# An antibody Fv against an HxlR-type helix-turn-helix protein

The target is an HTH hxlR-type domain-containing protein from Actinomycetes.

Target sequence: MTEAVSTAVDEDDCHRILRAIAIIGIRWTGPILLAGARGARRFKEYRALVPGISDPQLTLRLKQLQERGLIARTVVPSTPVRITYALTPDGEELIAALQPLADWSGRNLRHRNA

The binder is an antibody Fv, numbered sequentially along each chain.

Starting sequences: VH: QVQLQQSGAELVKPGASVKLSCKASGYTITDYLMYWVKQRPGQGLEWIGEIFPIVGAANFNEKFKSKATLTVDKSSSTAYMQLSSLTSEDSAVYYCTRGDDFEYWGQGTLVTVSA VL: DIQMTQSPASLSVSVGETVTITCRASENIDNQLAWYQQKQGKSPQLLVYAASNLADGVPSRFSGSGSGTQYSLKINSLQSEDFGSYYCQHDHTTPYTFGGGTKLEIK

The predicted pose of the binder on its target:
Amino acid sequence: MTEAVSTAVDEDDCHRILRAIAIIGIRWTGPILLAGARGARRFKEYRALVPGISDPQLTLRLKQLQERGLIARTVVPSTPVRITYALTPDGEELIAALQPLADWSGRNLRHRNA
Amino acid sequence: QVQLQQSGAELVKPGASVKLSCKASGYTITDYLMYWVKQRPGQGLEWIGEIFPIVGAANFNEKFKSKATLTVDKSSSTAYMQLSSLTSEDSAVYYCTRGDDFEYWGQGTLVTVSA
Amino acid sequence: DIQMTQSPASLSVSVGETVTITCRASENIDNQLAWYQQKQGKSPQLLVYAASNLADGVPSRFSGSGSGTQYSLKINSLQSEDFGSYYCQHDHTTPYTFGGGTKLEIK
Repeated sequence: MTEAVSTAVDEDDCHRILRAIAIIGIRWTGPILLAGARGARRFKEYRALVPGISDPQLTLRLKQLQERGLIARTVVPSTPVRITYALTPDGEELIAALQPLADWSGRNLRHRNA
Repeated sequence: QVQLQQSGAELVKPGASVKLSCKASGYTITDYLMYWVKQRPGQGLEWIGEIFPIVGAANFNEKFKSKATLTVDKSSSTAYMQLSSLTSEDSAVYYCTRGDDFEYWGQGTLVTVSA
Repeated sequence: DIQMTQSPASLSVSVGETVTITCRASENIDNQLAWYQQKQGKSPQLLVYAASNLADGVPSRFSGSGSGTQYSLKINSLQSEDFGSYYCQHDHTTPYTFGGGTKLEIK
């Protein structure tokens, strides 16, 4: 008998889930990654797509996401100098993995907005 | 070469609406924010608001939130601003400018509201 | 909203003089300030960004300085083509408000 596919989260799965939650659970991180997936590149574009974020918060979060390898900061040699923040392949994969959760939330939590 | 070409002057009556256009060339309109700025004759400049064309998200100076509507037609590379319920206080030159730290400006569109 | 207080409102000077225009923000704007020149009937043209960086093609007689809430635009050895209006603008938070402007007239 092949073992049934377990629906229980084992200890290794729990650690992986908790690490993912620790990343996406930081305030503003999800909205910033979504903004990047929607085409934001420049600082003010992220600010435009993440309502309510302050400049110090956005600066901090972009730096943190860069350090985690989820966003790449590029200095474009131009005048004025341009700095862009683009999702890395890892960042794109992470935001894609959140889509099912976003769909579930839309189906199951929309009555709370009424 | 980046250019922002705005629509021609408008003479309109109080209470009407007007839709101003700003056609972008020399770059992909969806790659940059677009800002709109008001200048009354002989007076200073006021930032009206911004639109990020790739998603159509707009943010406004609270002063203009009920006055202005911002849209973009990606296929024609044209940004639009509609001004509603016009009064004489809306008589001004209106500029579009690219969100590249305001480096590129349209030539301006004069709107005159006359009874 | 951040208020930008620009002075003087107008200035009449001779070619060759040095001019300083000031701009005061109602709160710290962290050097997120631009200066524009606008000639009669024309669109504004960017002179300075991030408080002190000259835009491409701007003559070196222009310079920007300041920090926090206090900023200045200096024009050394004024030329006849420098007359017009000058504006500061912050881009710290929306709305990105402008100063009231300075009209620079050549005697």

The target site is rich in basic side chains: Arg38, Arg42, Lys44, Arg47 and Arg82. Among them lie the acids Glu45 and Asp55, a largely nonpolar patch of Gly39, Ala40, Ala48 and Leu49, and a loop bearing Thr79, Pro80 and Val81. All structures and effects on binding described here come from prediction, not laboratory measurement.

## Round 1. Heavy-chain Asp100 and light-chain Thr93

For the binder carrying heavy-chain Asp100→Trp/light-chain Thr93→Asp, predicted association is disfavored relative to the starting design. Asp100, in CDR-H3, originally forms a salt bridge with target Arg82, while Thr93, in CDR-L3, grazes target Arg47. The variant cannot be placed reliably. The bulky indole may fit poorly, but either change could be responsible, and neither is kept.

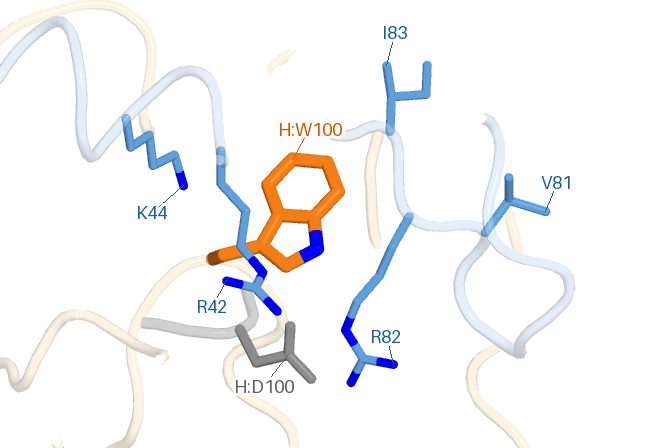
Heavy-chain Asp100→Trp laid onto the earlier pose near target Arg42, Lys44 and Arg82, with the old side chain gray, the new one orange and target residues blue. In every panel, a dashed line is a polar contact in that particular model; the text follows the consensus of the predictions, so the two can differ.

## Round 2. Light-chain Tyr49

With light-chain Tyr49→Met, modelled binding holds about steady. This framework tyrosine rests against target Pro80, and methionine does the same, suggesting that the contact needs nonpolar surface more than an aromatic ring. Tyrosine stays.

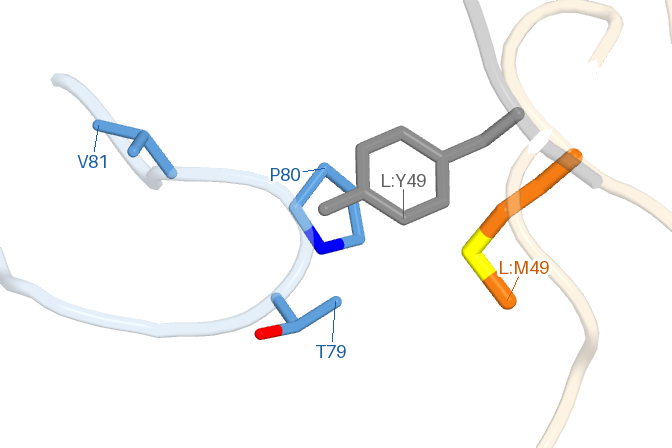
Light-chain Tyr49→Met beside target Thr79, Pro80 and Val81.

## Round 3. Heavy-chain Tyr32

The binder carrying heavy-chain Tyr32→Leu is predicted to underperform the starting design. In CDR-H1, tyrosine lies against target Arg42 and hydrogen-bonds to it. Leucine has neither a flat ring nor a hydroxyl to offer arginine, which may explain the decline, though its own contacts are uncertain. Tyrosine is retained.

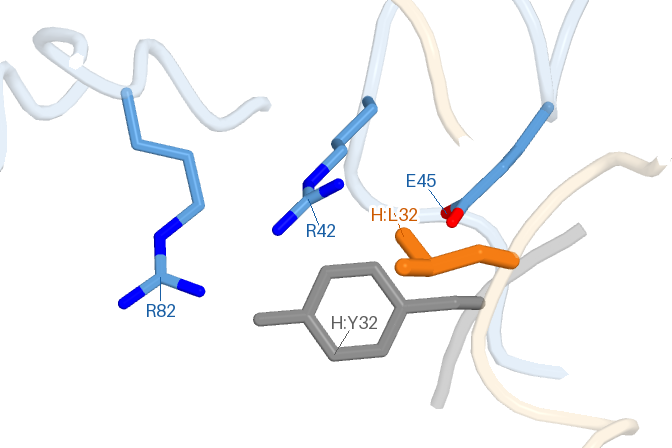
Heavy-chain Tyr32→Leu with target Arg42, Glu45 and Arg82.

## Round 4. Light-chain Asp56

Put simply, light-chain Asp56→Leu is expected to make the binder stick less tightly. The CDR-L2 aspartate sits against target Thr79, whereas the variant has no dependable bound arrangement. A polar residue may suit this loop contact better than a hydrocarbon, and aspartate remains.

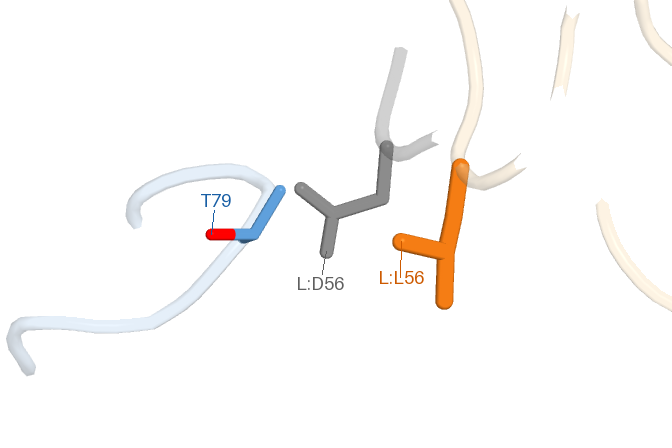
Light-chain Asp56→Leu next to target Thr79.

## Round 5. Heavy-chain Phe52

Heavy-chain Phe52→His appears, in the prediction, to impair binding. From CDR-H2, phenylalanine covers target Gly39, Ala40, Glu45 and Leu49. No trustworthy placement emerges with histidine, whose smaller, more polar ring is plausibly a poorer cover for this mostly nonpolar surface. The change is dropped.

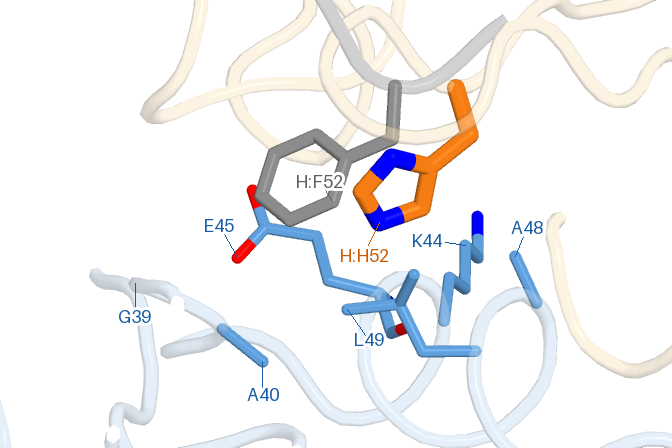
Heavy-chain Phe52→His among target Gly39, Ala40, Glu45 and Leu49.

## Round 6. Heavy-chain Leu33

The short version for heavy-chain Leu33→Asn: worse predicted binding. The CDR-H1 leucine leans on target Lys44 and Glu45, charged residues whose carbon stems can still support nonpolar packing. Asparagine may supply that packing less well, although the variant's position is unresolved. Leucine stays.

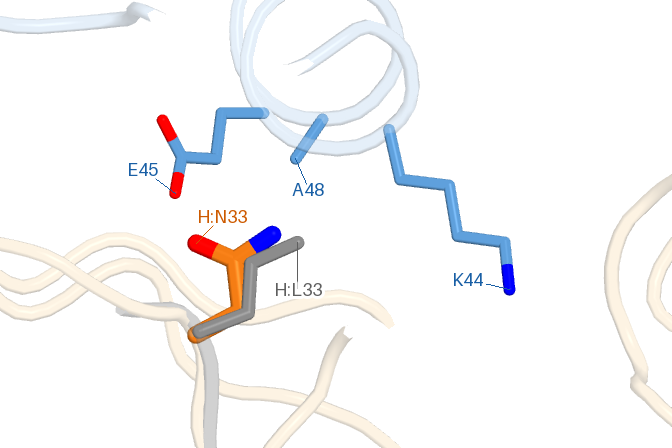
Heavy-chain Leu33→Asn superimposed on the earlier pose, with target Lys44, Glu45 and Ala48.

## Round 7. Light-chain Asp91

For the binder carrying light-chain Asp91→Tyr, computed association is less favorable than for the starting design. This CDR-L3 aspartate nestles against target Lys44 in a salt bridge. The variant's contacts cannot be assigned, but tyrosine removes the complementary charge and adds bulk, either of which could hurt. Aspartate is kept.

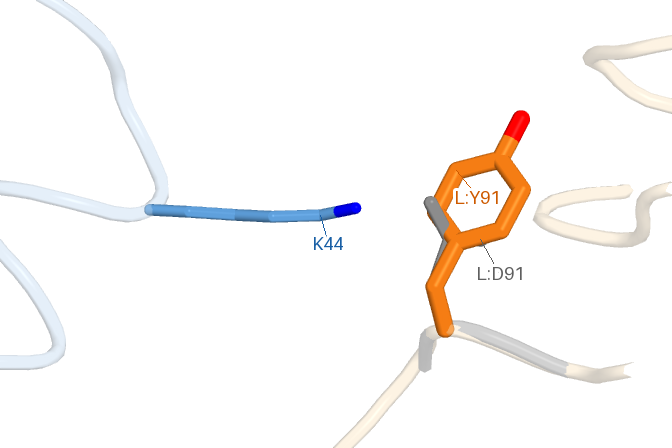
Light-chain Asp91→Tyr laid onto the earlier pose beside target Lys44.

## Round 8. Heavy-chain Asp31 and Ala57

With heavy-chain Asp31→Tyr/Ala57→Leu, modelled binding drops. Asp31, in CDR-H1, has a backbone hydrogen bond to target Arg42, and Ala57, in CDR-H2, just reaches target Leu49. Both replacements are larger, but without a reliable complex the contacts do not explain the loss. Both are discarded.

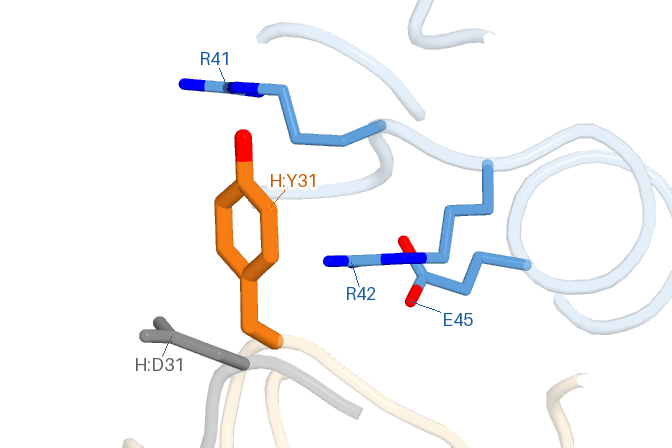
Heavy-chain Asp31→Tyr overlaid on the earlier pose near target Arg41, Arg42 and Glu45.

## Round 9. Heavy-chain Leu33 and Phe52

The binder carrying heavy-chain Leu33→Pro/Phe52→Leu underperforms the starting design in predicted binding. Leu33 originally meets target Lys44 and Glu45, and Phe52 spans the neighboring nonpolar patch; how the variant docks is unclear. Proline constrains the backbone and leucine lacks a broad aromatic face, so either might disturb this packing. Neither goes forward.

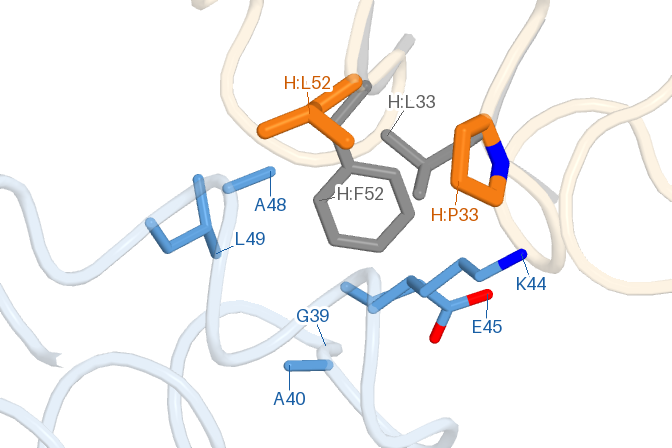
Heavy-chain Leu33→Pro/Phe52→Leu on the earlier pose, with target Gly39, Ala40, Lys44, Glu45 and Leu49.

## Round 10. Heavy-chain Ile54 and light-chain Thr93

Put simply, heavy-chain Ile54→Leu/light-chain Thr93→Gly is predicted to make the binder stick far more tightly. In CDR-H2, isoleucine only brushes target Arg38 and Gly39, whereas leucine settles against Gly39. Light-chain Gly93 keeps threonine's faint contact with target Arg47 and adds one with target Asp55, while light-chain His92 loses its backbone hydrogen bond to Arg47.

Leucine's shape may fit better over the backbone that target Gly39 leaves exposed, and the new glycine may let CDR-L3 relax. Their contributions cannot be separated. Together they give the best design so far.

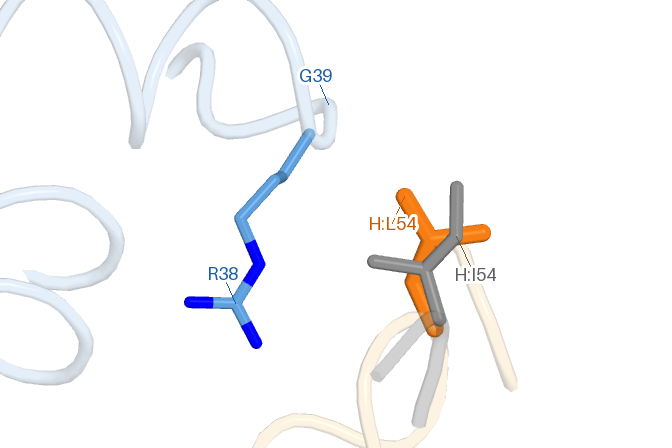
Heavy-chain Ile54→Leu beside target Arg38 and Gly39.

## Round 11. Heavy-chain Leu54 and light-chain Tyr49

Heavy-chain Leu54→Val/light-chain Tyr49→Trp appears to impair computed binding. Valine gives up the packing against target Gly39 and merely skims Arg38. Tryptophan extends the contact with target Pro80 to Val81, and light-chain Gly93 gains a backbone hydrogen bond to target Asp55. These additions apparently fail to offset a valine that may be too short or an indole that may be too large. The pair is rejected.

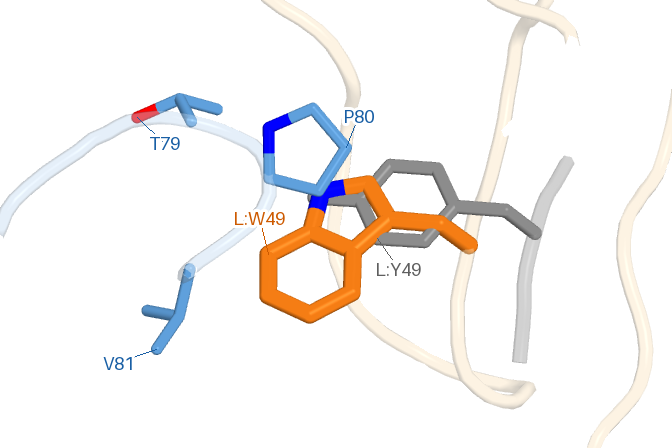
Light-chain Tyr49→Trp with target Thr79, Pro80 and Val81.

## Round 12. Light-chain Tyr96

The short version for light-chain Tyr96→Glu: better predicted binding. The CDR-L3 tyrosine lies against target Lys44 and Arg47 and hydrogen-bonds to the arginine. Glutamate instead forms salt bridges with both. Complementing two positive charges seems worth more here than aromatic packing, and the change joins the best design so far.

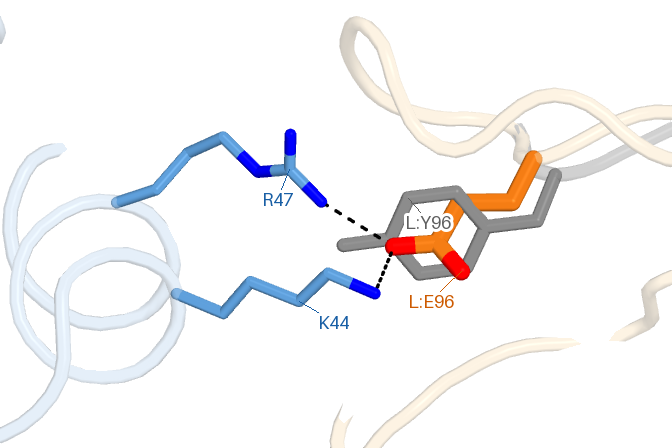
Light-chain Tyr96→Glu with target Lys44 and Arg47.

## Round 13. Heavy-chain Asp100

For the binder carrying heavy-chain Asp100→Glu, predicted association is on par with the best design so far. Aspartate has a salt bridge to target Arg82, plus packing and a backbone hydrogen bond with target Lys44. The longer glutamate simply rests against target Arg42 and Lys44, so the Arg82 bridge seems replaceable. Aspartate remains.

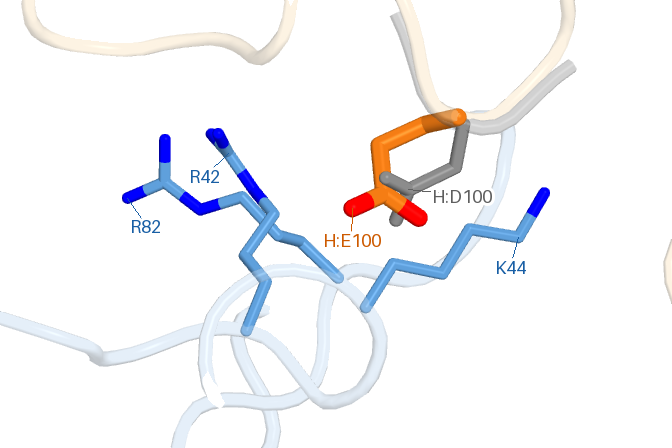
Heavy-chain Asp100→Glu among target Arg42, Lys44 and Arg82.

## Round 14. Heavy-chain Val55 and light-chain Gly93

With heavy-chain Val55→Ile/light-chain Gly93→Thr, modelled binding drops sharply. In CDR-H2, valine contacts target Arg38 and Leu49, but isoleucine keeps only Leu49. Threonine, like glycine, grazes target Arg47 and Asp55, yet light-chain Gln32 loses its hydrogen bond to Asp55.

Heavy-chain Tyr32 gains a hydrogen bond to target Arg42, and heavy-chain Asp100 packs against that arginine but approaches the like charge of target Glu45. This suggests an unfavorable shift across the interface that cannot be assigned to either change alone. Neither is kept.

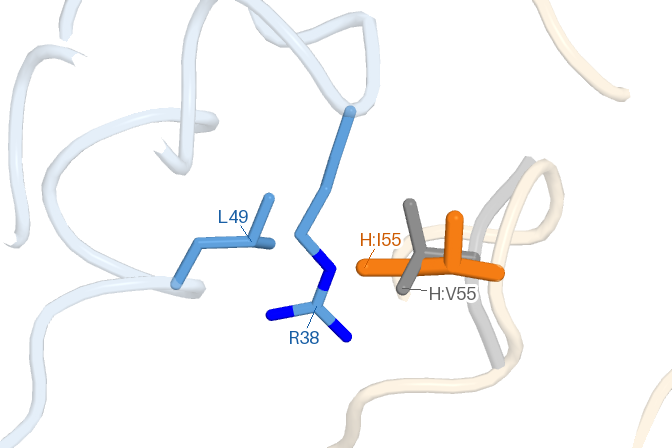
Heavy-chain Val55→Ile beside target Arg38 and Leu49.

## Round 15. Light-chain Gln32

The binder carrying light-chain Gln32→Tyr is predicted to underperform the best design so far by a wide margin. The CDR-L1 glutamine hydrogen-bonds to target Asp55, while tyrosine finds no lasting target contact. Light-chain His92 now rests on Asp55, but packing is probably a poor substitute for a hydrogen bond to this acidic residue. Glutamine stays.

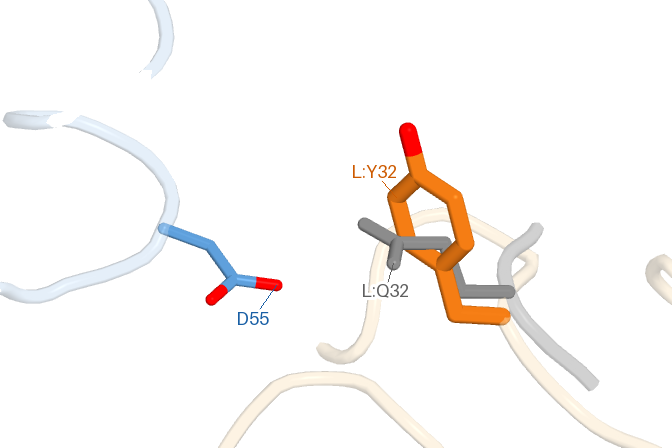
Light-chain Gln32→Tyr near target Asp55.

## Round 16. Heavy-chain Val55

Put simply, heavy-chain Val55→Leu is expected to loosen binding. Both side chains lie against target Arg38 and Leu49, so the contacts leave the difference unexplained. The space may favor the more compact valine, which is retained.

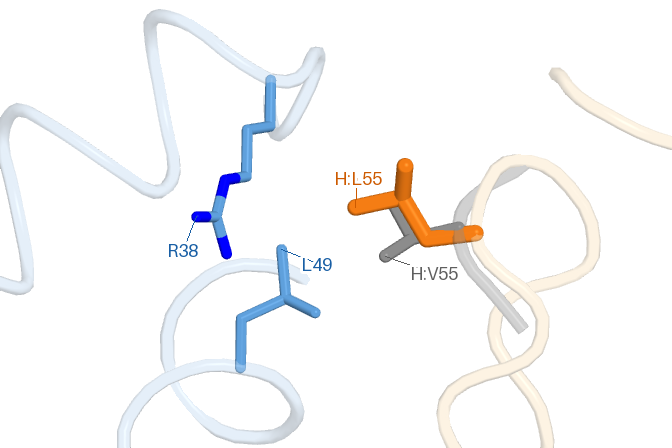
Heavy-chain Val55→Leu with target Arg38 and Leu49.

## Round 17. Heavy-chain Ala57 and Asp101

Heavy-chain Ala57→Val/Asp101→Tyr appears to improve computed binding. Alanine scarcely reaches target Ala48 and Leu49, whereas valine packs against Leu49. In CDR-H3, Asp101 has no persistent target partner, but tyrosine meets target Pro80. Each change plausibly buries more nonpolar surface, though neither is tested alone. Both are carried forward.

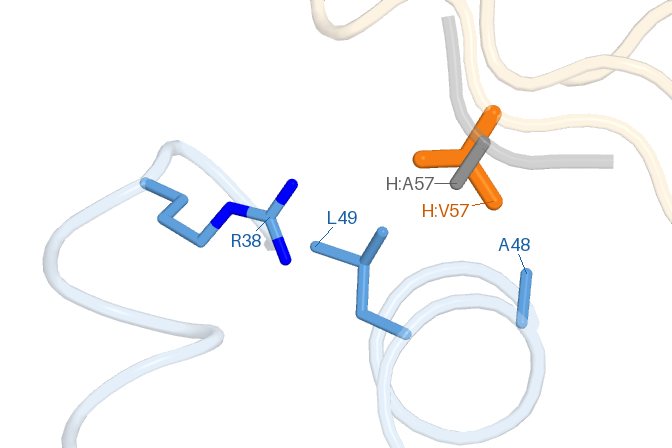
Heavy-chain Ala57→Val near target Arg38, Ala48 and Leu49.

## Round 18. Heavy-chain Asp31 and light-chain Asp56

The short version for heavy-chain Asp31→Gln/light-chain Asp56→Asn: about the same predicted binding. In this design, heavy-chain position 31 only brushes target Arg42 and Glu45 with either side chain, and light-chain Asn56 preserves the contact with target Thr79. Neither negative charge seems essential when a polar amide replaces it. Both aspartates stay.

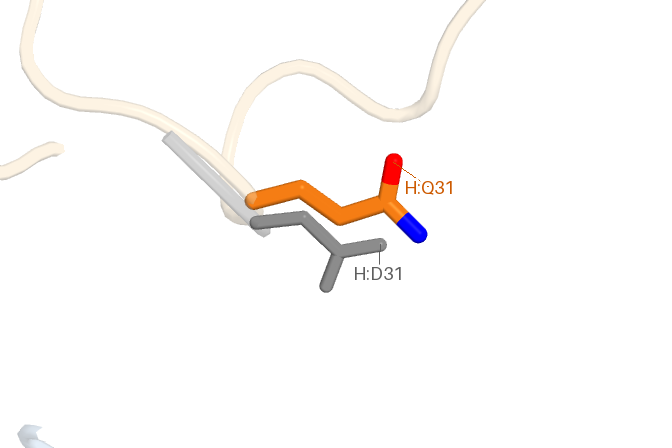
Heavy-chain Asp31→Gln, with no target residue close enough to be drawn.

## What the target favors

The best design overall comes from round 17 and is predicted to bind far better than the start, with a confidently modelled interface. It carries heavy-chain Ile54→Leu/Ala57→Val/Asp101→Tyr and light-chain Thr93→Gly/Tyr96→Glu.

Final sequences: VH: QVQLQQSGAELVKPGASVKLSCKASGYTITDYLMYWVKQRPGQGLEWIGEIFPLVGVANFNEKFKSKATLTVDKSSSTAYMQLSSLTSEDSAVYYCTRGDYFEYWGQGTLVTVSA VL: DIQMTQSPASLSVSVGETVTITCRASENIDNQLAWYQQKQGKSPQLLVYAASNLADGVPSRFSGSGSGTQYSLKINSLQSEDFGSYYCQHDHGTPETFGGGTKLEIK

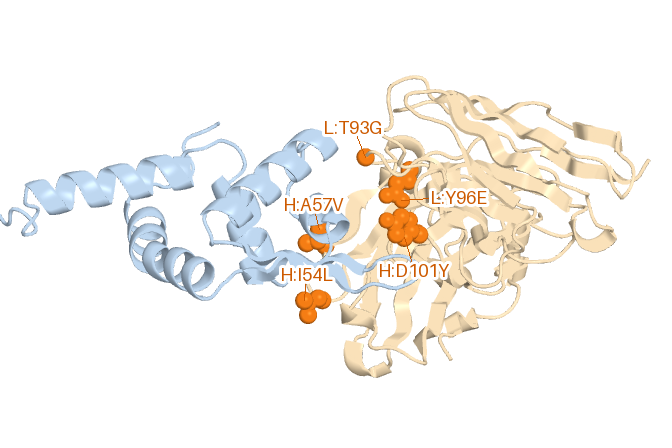
The final complex, with the target pale blue, the binder pale orange and side chains that differ from the start as orange spheres.

The predictions favor nonpolar cover for the target patch around Gly39 and Leu49, supplied by heavy-chain Phe52, Leu54, Val55 and Val57. They also favor heavy-chain Leu33 against target Lys44 and Glu45, and the aromatic heavy-chain Tyr32 against target Arg42. Target Pro80 takes packing from heavy-chain Tyr101 and light-chain Tyr49, and methionine can stand in for the latter.

Among polar contacts, the predictions favor acids at light-chain positions 91 and 96, facing target Lys44 and Arg47, and hydrogen bonds to target Asp55 from light-chain Gln32 and the Gly93 backbone. Either acid serves at heavy-chain position 100, and a small polar residue suits light-chain position 56.

The predictions argue against polar replacements at heavy-chain positions 33 and 52, larger side chains at heavy-chain position 55, leucine at heavy-chain position 32 or light-chain position 56, and tyrosine in place of light-chain Gln32 or Asp91.